Student: What is the target, and where does the binder sit?

Tutor: It is a DUF3781 domain-containing protein from Solobacterium. The binder, a nanobody, covers a helical surface mixing hydrophobic and charged side chains.

Student: The target sequence is MNCSKYHWWGNDDDWKECIERYAKDVKEILSHNTKILKNETIEKFLLNIDNINVTSEGRIRIKESLNLNLEDVVEYCKNKISDKNCKISREGKNWICITDDIKILVNACSYMIVSAKKR

The starting nanobody, our first reference, is QVQLVESGGGLVQAGGSLRLSCGASGTIGLILAWGWYRQASGKQRELVASIVLMRGSPYADSVKGRFTISRDNAKNTVYLQMNSLKPEDTAVYYCKAYNISPYENTWYWGQGTQVTVSS

Modelled complex:
């Protein structure tokens, strides 16, 4: 669940707890993936992940491929990439993000979501 | 150690706009979350906006539609765009950040910047 949905109405203690739990997930992602990417770190990828976007055509294609209804494609993909079990690697010009159920390709230069498909 | 410094506060007429900035410096790892808080004289400090890496940007009901939080990760800076300002928005505004690295998981506060909205 997205922590921001539960705590944005001003309970500072719950907000802090939610963020501290989320930090463990983010640190686990970093721990799992840092060995592979000596020249370009997962940390820098995650730091720039809020720049992720999608074309109008890509939005339609990805919604169909993932059977998404009202969800924002960009937010959905960001949530999947932040899953503690997400495996992140680099292949050519793309970041490859693999979760249990989907594979997401993100252009490393533009941060455009190239594809997102069920595995 | 991380230091947060707010800027952009001041005196503004009701209906006007201000843009607050908060820059982080020091030993920065990954700033996972930013929050803007405000404290009016004689009141408790309240969270008004937050932005969480790979999640979202929730707002307090009292500022929804008028305030926008954003971040520039290259500059380690968070912003609060405040539009349609009201006298009730008068307060000291503080930024807060959660820095994570192999060496720390630490919340930091800025010193605050005064915003005064005159009728």
């Amino acid at each position: 669940m997205n922590c921001s949905k539960y705590h944005w109405w001003g309970n500072d203690d719950d907000w802090k707890e939610c963020i501290e739990r989320y930090a463990k997930d983010v640190k686990e992602i970093l721990s799992h993936n840092t060995k592979i990417l000596k020249n370009e770190t997962i940390e820098k990828f995650l730091l720039n992940i809020d720049n992720i976007n999608v074309t109008s055509e890509g939005r339609i294609r990805i919604k169909e491929s993932l059977n998404l209804n009202l969800e924002d494609v960009v937010e959905y993909c960001k949530n999947k990439i932040s899953d503690k079990n997400c495996k992140i690697s680099r292949e050519g010009k793309n970041w490859i993000c693999i979760t249990d159920d989907i594979k997401i390709l993100v252009n490393a230069c533009s941060y455009m979501i190239v594809s997102a498909k069920k595995r | 150690q991380v230091q947060l410094v707010e800027s952009g506060g001041g005196l503004v007429q009701a209906g006007g706009s201000l843009r607050l900035s908060c820059g982080a410096s020091g030993t920065i790892g990954l700033i996972l979350a930013w929050g803007w808080y405000r404290q009016a004289s004689g009141k408790q400090r309240e969270l008004v906006a937050s932005i969480v890496l790979m999640r979202g940007s929730p707002y307090a009901d009292s500022v929804k539609g008028r305030f926008t939080i954003s971040r520039d990760n290259a500059k380690n800076t968070v912003y609060l765009q405040m539009n349609s300002l009201k006298p009730e928005d008068t307060a000291v505004y503080y930024c807060k950040a959660y820095n994570i690295s192999p060496y720390e998981n630490t919340w930091y506060w800025g010193q605050g910047t005064q915003v005064t909205v005159s009728s």

Tutor: Numbering is sequential along each chain, with no antibody scheme. The structures are modelled, so every binding effect is a prediction.

Student: What is the predicted effect of the binder mutations A33I+I100L+W107S?

Tutor: Decline. The variant has no reliable pose. In the reference, A33 touches target I19, I100 meets target A23 and V26, and W107 covers target K16 and I19 while hydrogen-bonding to E20. Serine cannot replace that large ring, though any of the mutations could matter.

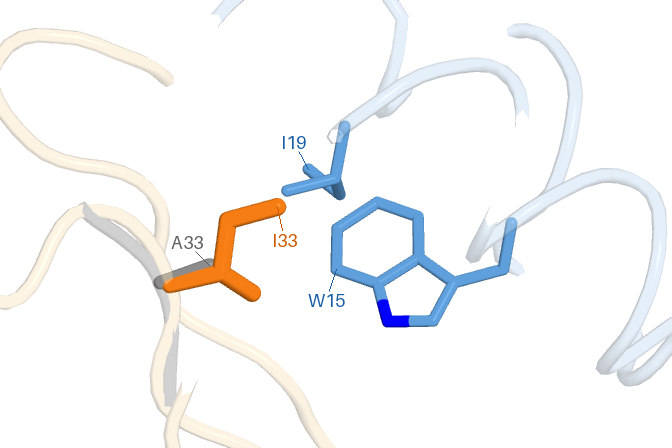
A33I overlaid on the reference near target W15 and I19, with the old side chain gray, the new orange and the target blue. Dashes in these pictures mark polar contacts in a single prediction; the text goes by what most predictions agree on, which may be fewer bonds.

Student: How does S50D+G56A+Y59F stack up against the reference?

Tutor: Behind it in the prediction, with no dependable pose. Binder S50 rests on target W15, where a charge may be costly to bury. Binder G56 has no steady contact, and Y59 only grazes target W8.

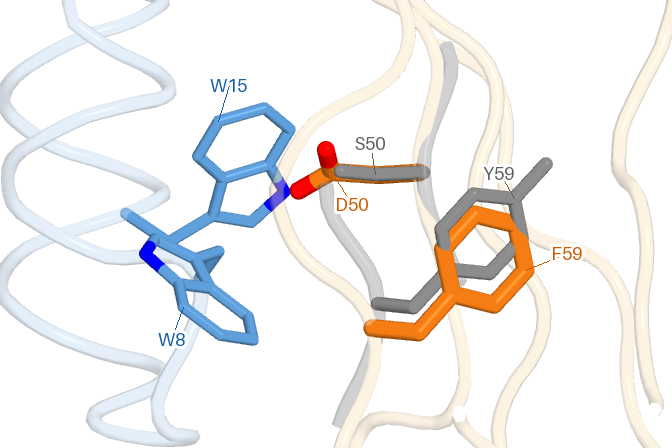
S50D and Y59F overlaid on the reference near target W8 and W15.

Student: Would L30I+G56L+P102D bind less well?

Tutor: Yes, that is the prediction, and its placement is uncertain. Binder L30 lies against target L47, and P102 brushes target K27. Isoleucine branches nearer the backbone and leucine restricts a flexible glycine position, so either might disturb the fit.

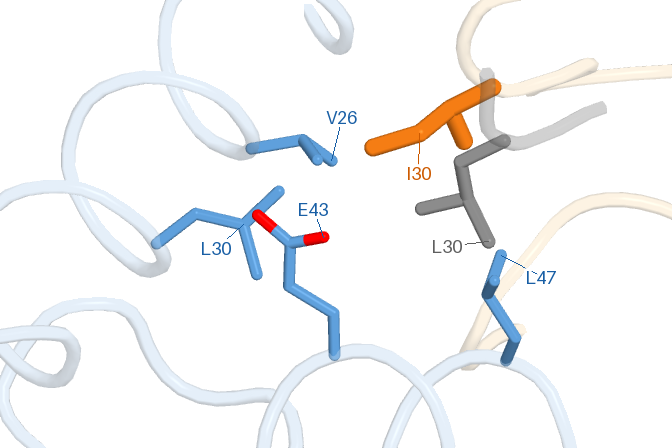
L30I near target V26, L30, E43 and L47.

Student: Does L53M+M54I+R55H attach better?

Tutor: No, less well as modelled, with no settled pose. These CDR2 residues normally reach deep into the site: L53 touches target L46, M54 nestles among target L46, I49 and S82, and R55 hydrogen-bonds to target N79 and S82. Isoleucine and histidine may lack the reach.

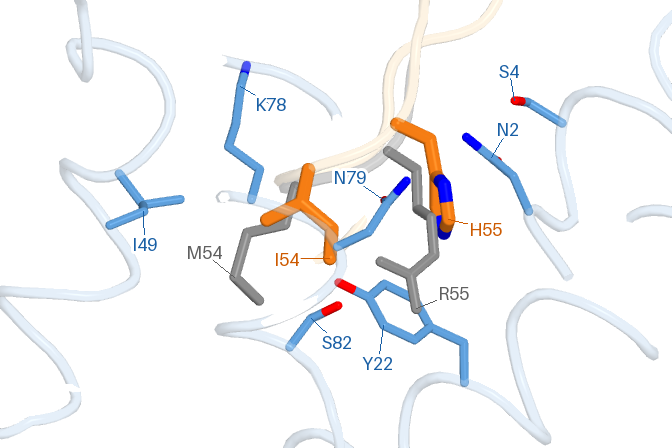
M54I and R55H overlaid on the reference near target Y22, I49, N79 and S82.

Student: Does L32F+L53I weaken or strengthen predicted binding?

Tutor: Weakens it, leaving the pose unclear. Binder L32 fits against target Y22, A23 and V26, and L53's backbone hydrogen-bonds to target Y22. Both replacements stay hydrophobic, so bulk or branching may be the difficulty.

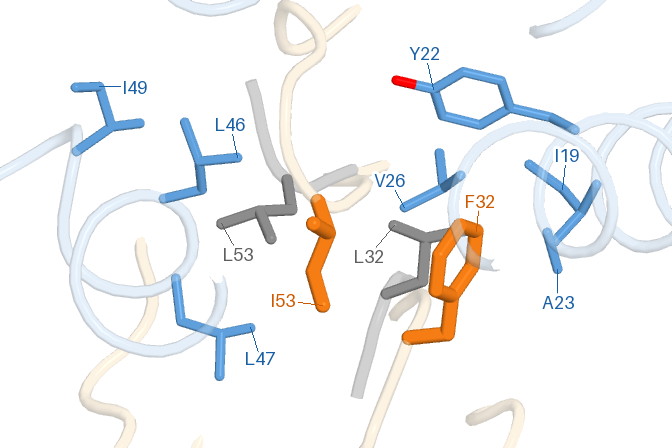
L32F and L53I near target Y22, A23, V26 and L46.

Student: A verdict on the predicted effect of L53M+P58R+N105V?

Tutor: Decline. No trustworthy pose emerges. Besides altering L53, this replaces the proline resting on target W8 and removes the amide that hydrogen-bonds to target K27. Valine's side chain cannot make that bond.

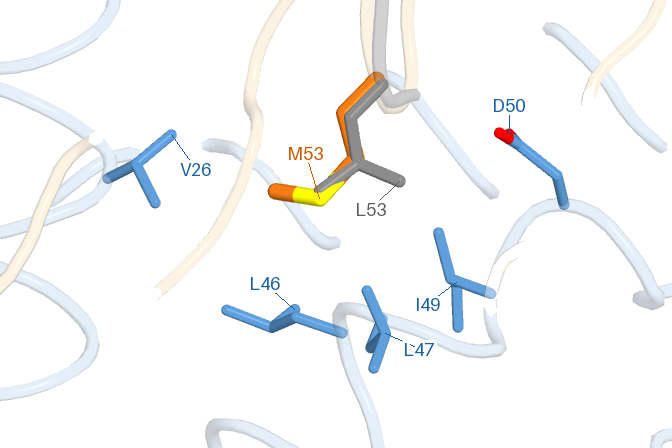
L53M overlaid on the reference near target L46, L47 and D50.

Student: How does S50G+L53R+Y59F compare?

Tutor: It falls behind in the model and lacks a credible pose. Glycine removes the side chain touching target W15, and arginine brings charge toward hydrophobic target L46. Either could hurt.

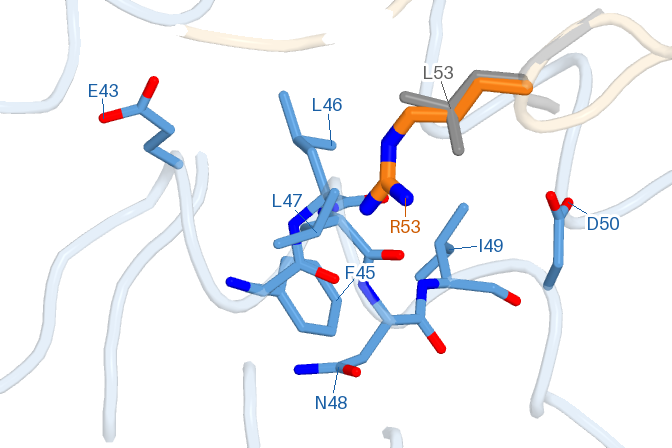
L53R overlaid on the reference near target L46, L47 and D50.

Student: Would Y59M+I100T+S101H bind less well?

Tutor: Yes, it is expected to, and its position is unresolved. Threonine offers target A23 and V26 less hydrophobic surface. Binder S101 bonds to target K27 through its backbone, which histidine could in principle do too.

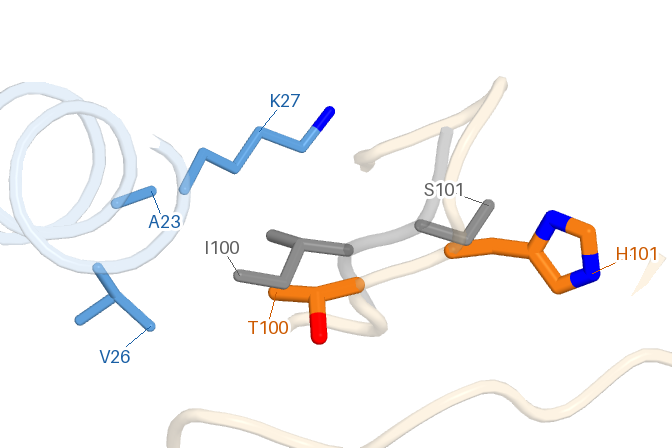
I100T and S101H overlaid on the reference near target A23, V26 and K27.

Student: Does A33T+Y59D attach better?

Tutor: No, predicted attachment is poorer, with no firm pose. Like isoleucine earlier, threonine adds a branch beside target I19, perhaps crowding it. But losing binder Y59's ring could also be responsible.

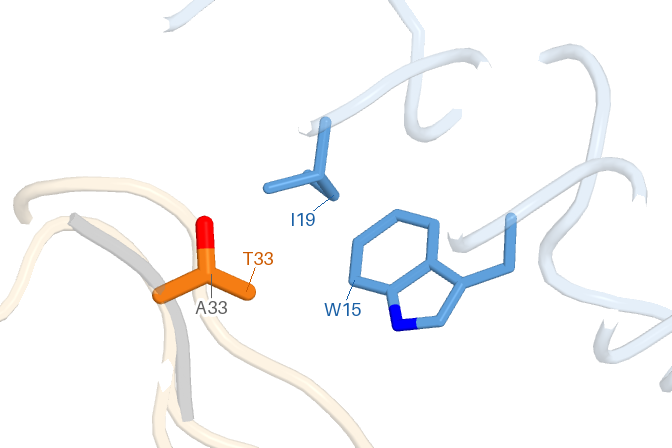
A33T overlaid on the reference near target W15 and I19.

Student: Does L53D+G56S+Y59N weaken or strengthen binding?

Tutor: The model says it weakens, and cannot place it reliably. Aspartate trades leucine's contact with target L46 for a charge near acidic target D50, a plausible penalty, though two other mutations accompany it.

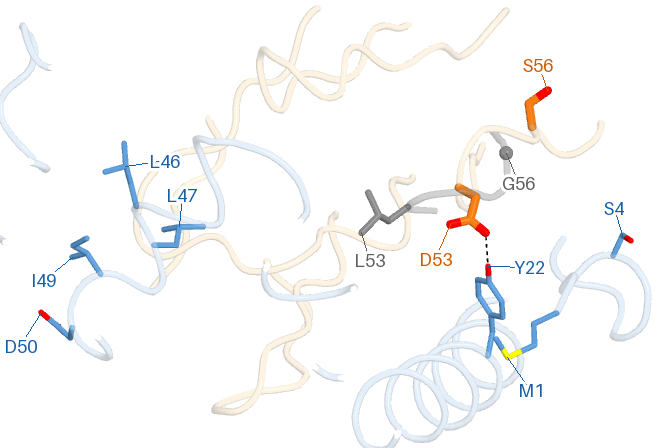
L53D and G56S near target Y22, L46 and D50.

Student: What is predicted for L30K+L53M+P58R?

Tutor: Decline. The pose is again doubtful. Lysine puts a charge where leucine meets target L47. L53M and P58R also appeared together in an earlier losing variant, so their effects cannot be separated.

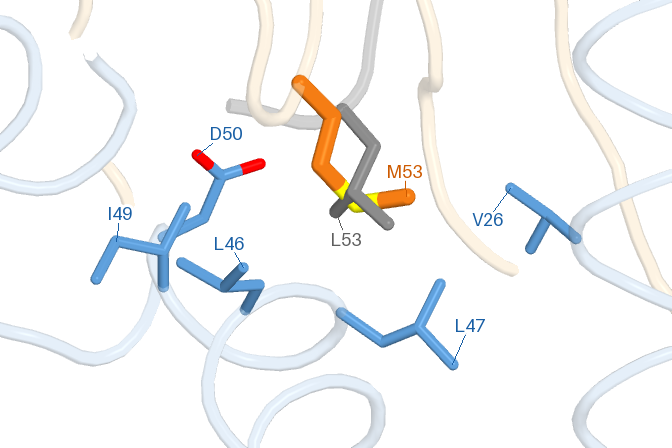
L53M near target V26, L46, L47 and D50.

Student: How does L32I+W34Y+Y103E stack up?

Tutor: Ahead in the prediction, so it becomes the reference. Binder I32 keeps leucine's contacts with target Y22, A23 and V26. Y34 now skims target W15, while position 103 still has no steady contact. Binder W107 gains packing against target E20, but L53 loses target L46 and I100 loses target V26. This mixed exchange leaves the gain unexplained.

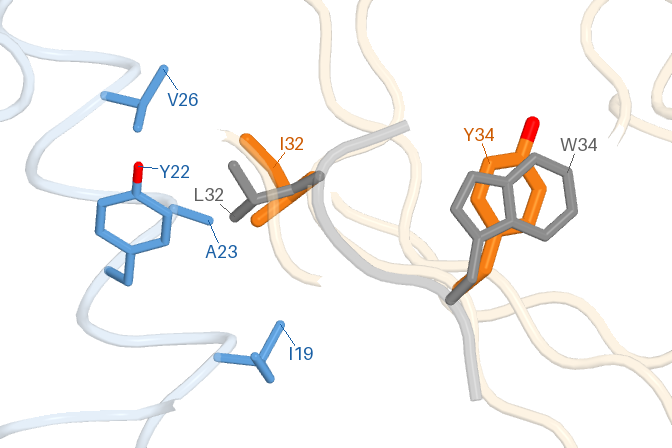
L32I and W34Y near target I19, Y22, A23 and V26.

Student: Would G29K+E104D bind less well than this new reference?

Tutor: No, it is predicted to bind better, and both mutations carry forward. Binder K29 reaches target E43, which glycine did not. Opposite charges may help, though the modelled contact is only packing. Position 104 gives up its faint touch on target K27. Binder I100 regains target V26, while I32 loses target A23 and S101 loses its bond to target K27.

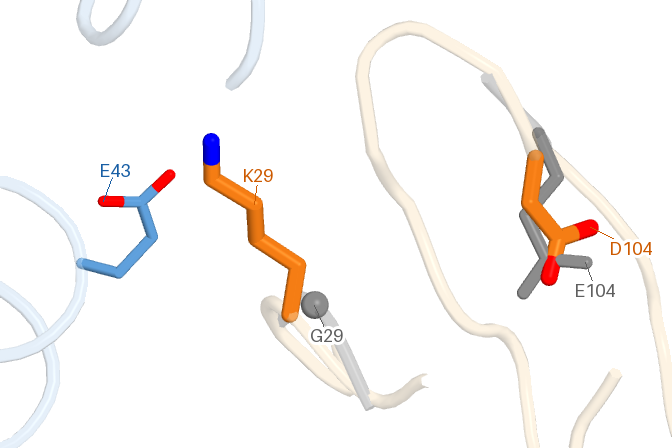
G29K and E104D, with target E43.

Student: Does L30T+I100F attach better?

Tutor: No, far less well in the prediction, with no convincing pose. Binder L30 now spans target E43 and L47, and I100 touches target V26. Threonine may be too short, or phenylalanine too bulky.

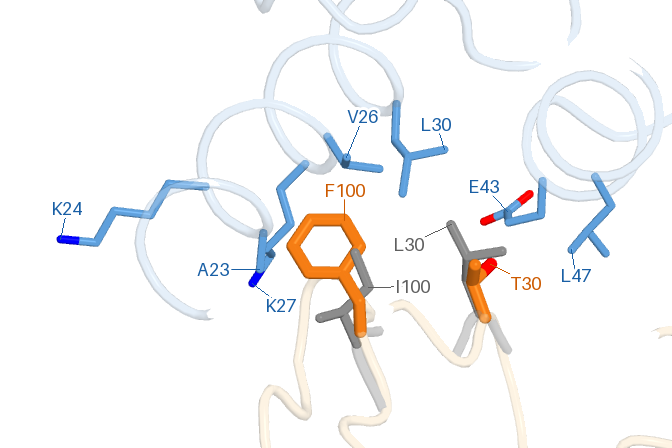
I100F and L30T overlaid on the reference near target V26, K27, E43 and L47.

Student: Does S50D+Y59H weaken or strengthen binding?

Tutor: It greatly weakens predicted binding. Aspartate keeps serine's packing and hydrogen bond with target W15, and H59 grazes only target W9, where tyrosine also grazed W8. Binder I32 regains target A23, but L53's packing and M54's backbone bond with target D50 both disappear. Burying a charge may shift CDR2, although neither mutation is tested alone.

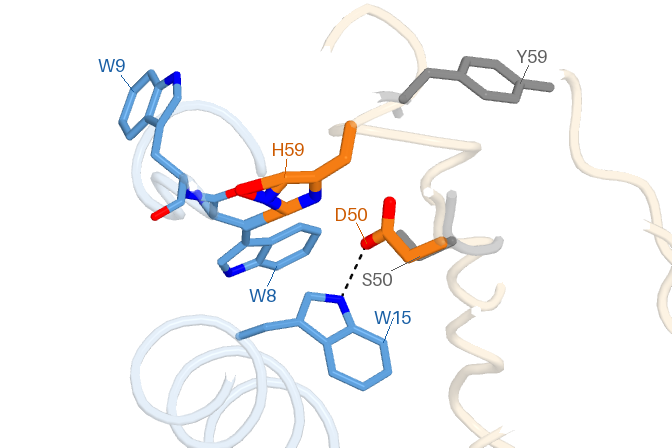
S50D and Y59H near target W8, W9 and W15.

Student: A verdict on the predicted effect of S50L+R55F+Y98H?

Tutor: Decline. It is a large one, with no reliable pose. Leucine cannot keep serine's hydrogen bond to target W15, nor phenylalanine arginine's to target S82. Histidine also shrinks the ring covering target I19, E20 and A23.

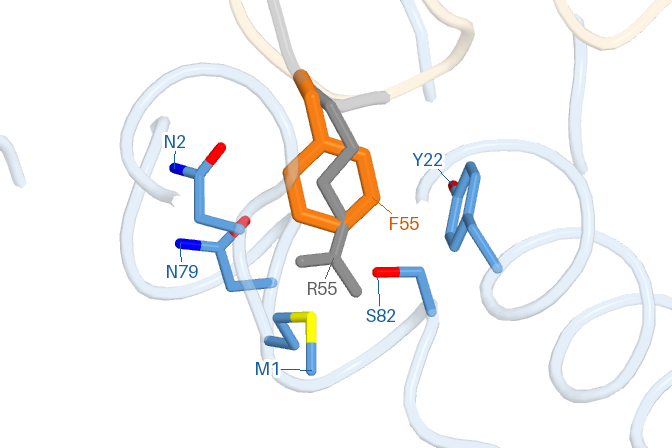
R55F overlaid on the reference near target Y22, N79 and S82.

Student: How does P58H+N99D+P102E stack up?

Tutor: Ahead as modelled, so these mutations stay. Position 58 loses target W8, and none of the new side chains makes steady contact. Binder I32 exchanges target V26 for I19 and A23, R55 gains packing on target N79, and Y98 loses target E20. Replacing prolines may let the loops resettle, but the contacts give no clear cause.

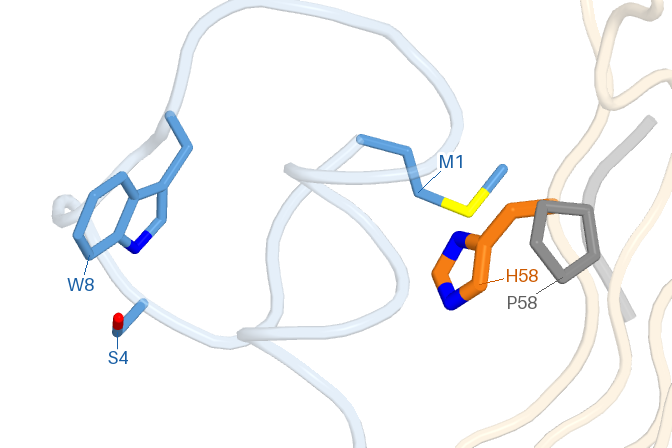
P58H near target M1, S4 and W8.

Student: Which design is best overall?

Tutor: The one carrying G29K+L32I+W34Y+P58H+N99D+P102E+Y103E+E104D. Its predicted binding is far better than the start's, with moderate confidence in the interface.

Its sequence is QVQLVESGGGLVQAGGSLRLSCGASGTIKLIIAYGWYRQASGKQRELVASIVLMRGSHYADSVKGRFTISRDNAKNTVYLQMNSLKPEDTAVYYCKAYDISEEDNTWYWGQGTQVTVSS

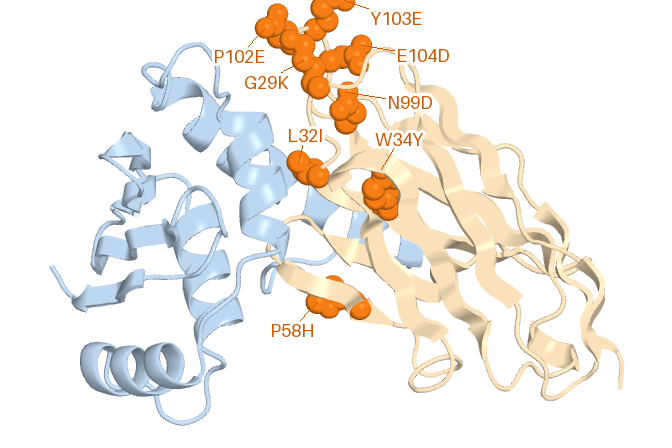
The final complex, target pale blue and binder pale orange, with side chains changed from the start as orange spheres.

Student: So what does this target want?

Tutor: The predictions favor hydrophobic cover for its helices. Binder I32, A33, V52, Y98, I100 and W107 cover target W15, I19, Y22, A23 and V26, while binder L30, L53 and M54 meet target L46, L47 and I49.

They also favor keeping the polar partners: small, neutral S50 for target W15, Y37 and positive K96 for target D12, long R55 for target N79 and S82, N73 for target D50, and W107 for target E20. The gains come mostly with changes at the margins, including lysine near target E43 and acidic CDR3 residues outside the contact surface.

They argue against enlarging A33, putting charge at 50 or 53, or replacing L30, L53 through R55, or I100. Every variant changing those positions loses, but mutations always come in groups, so each individual preference remains an inference.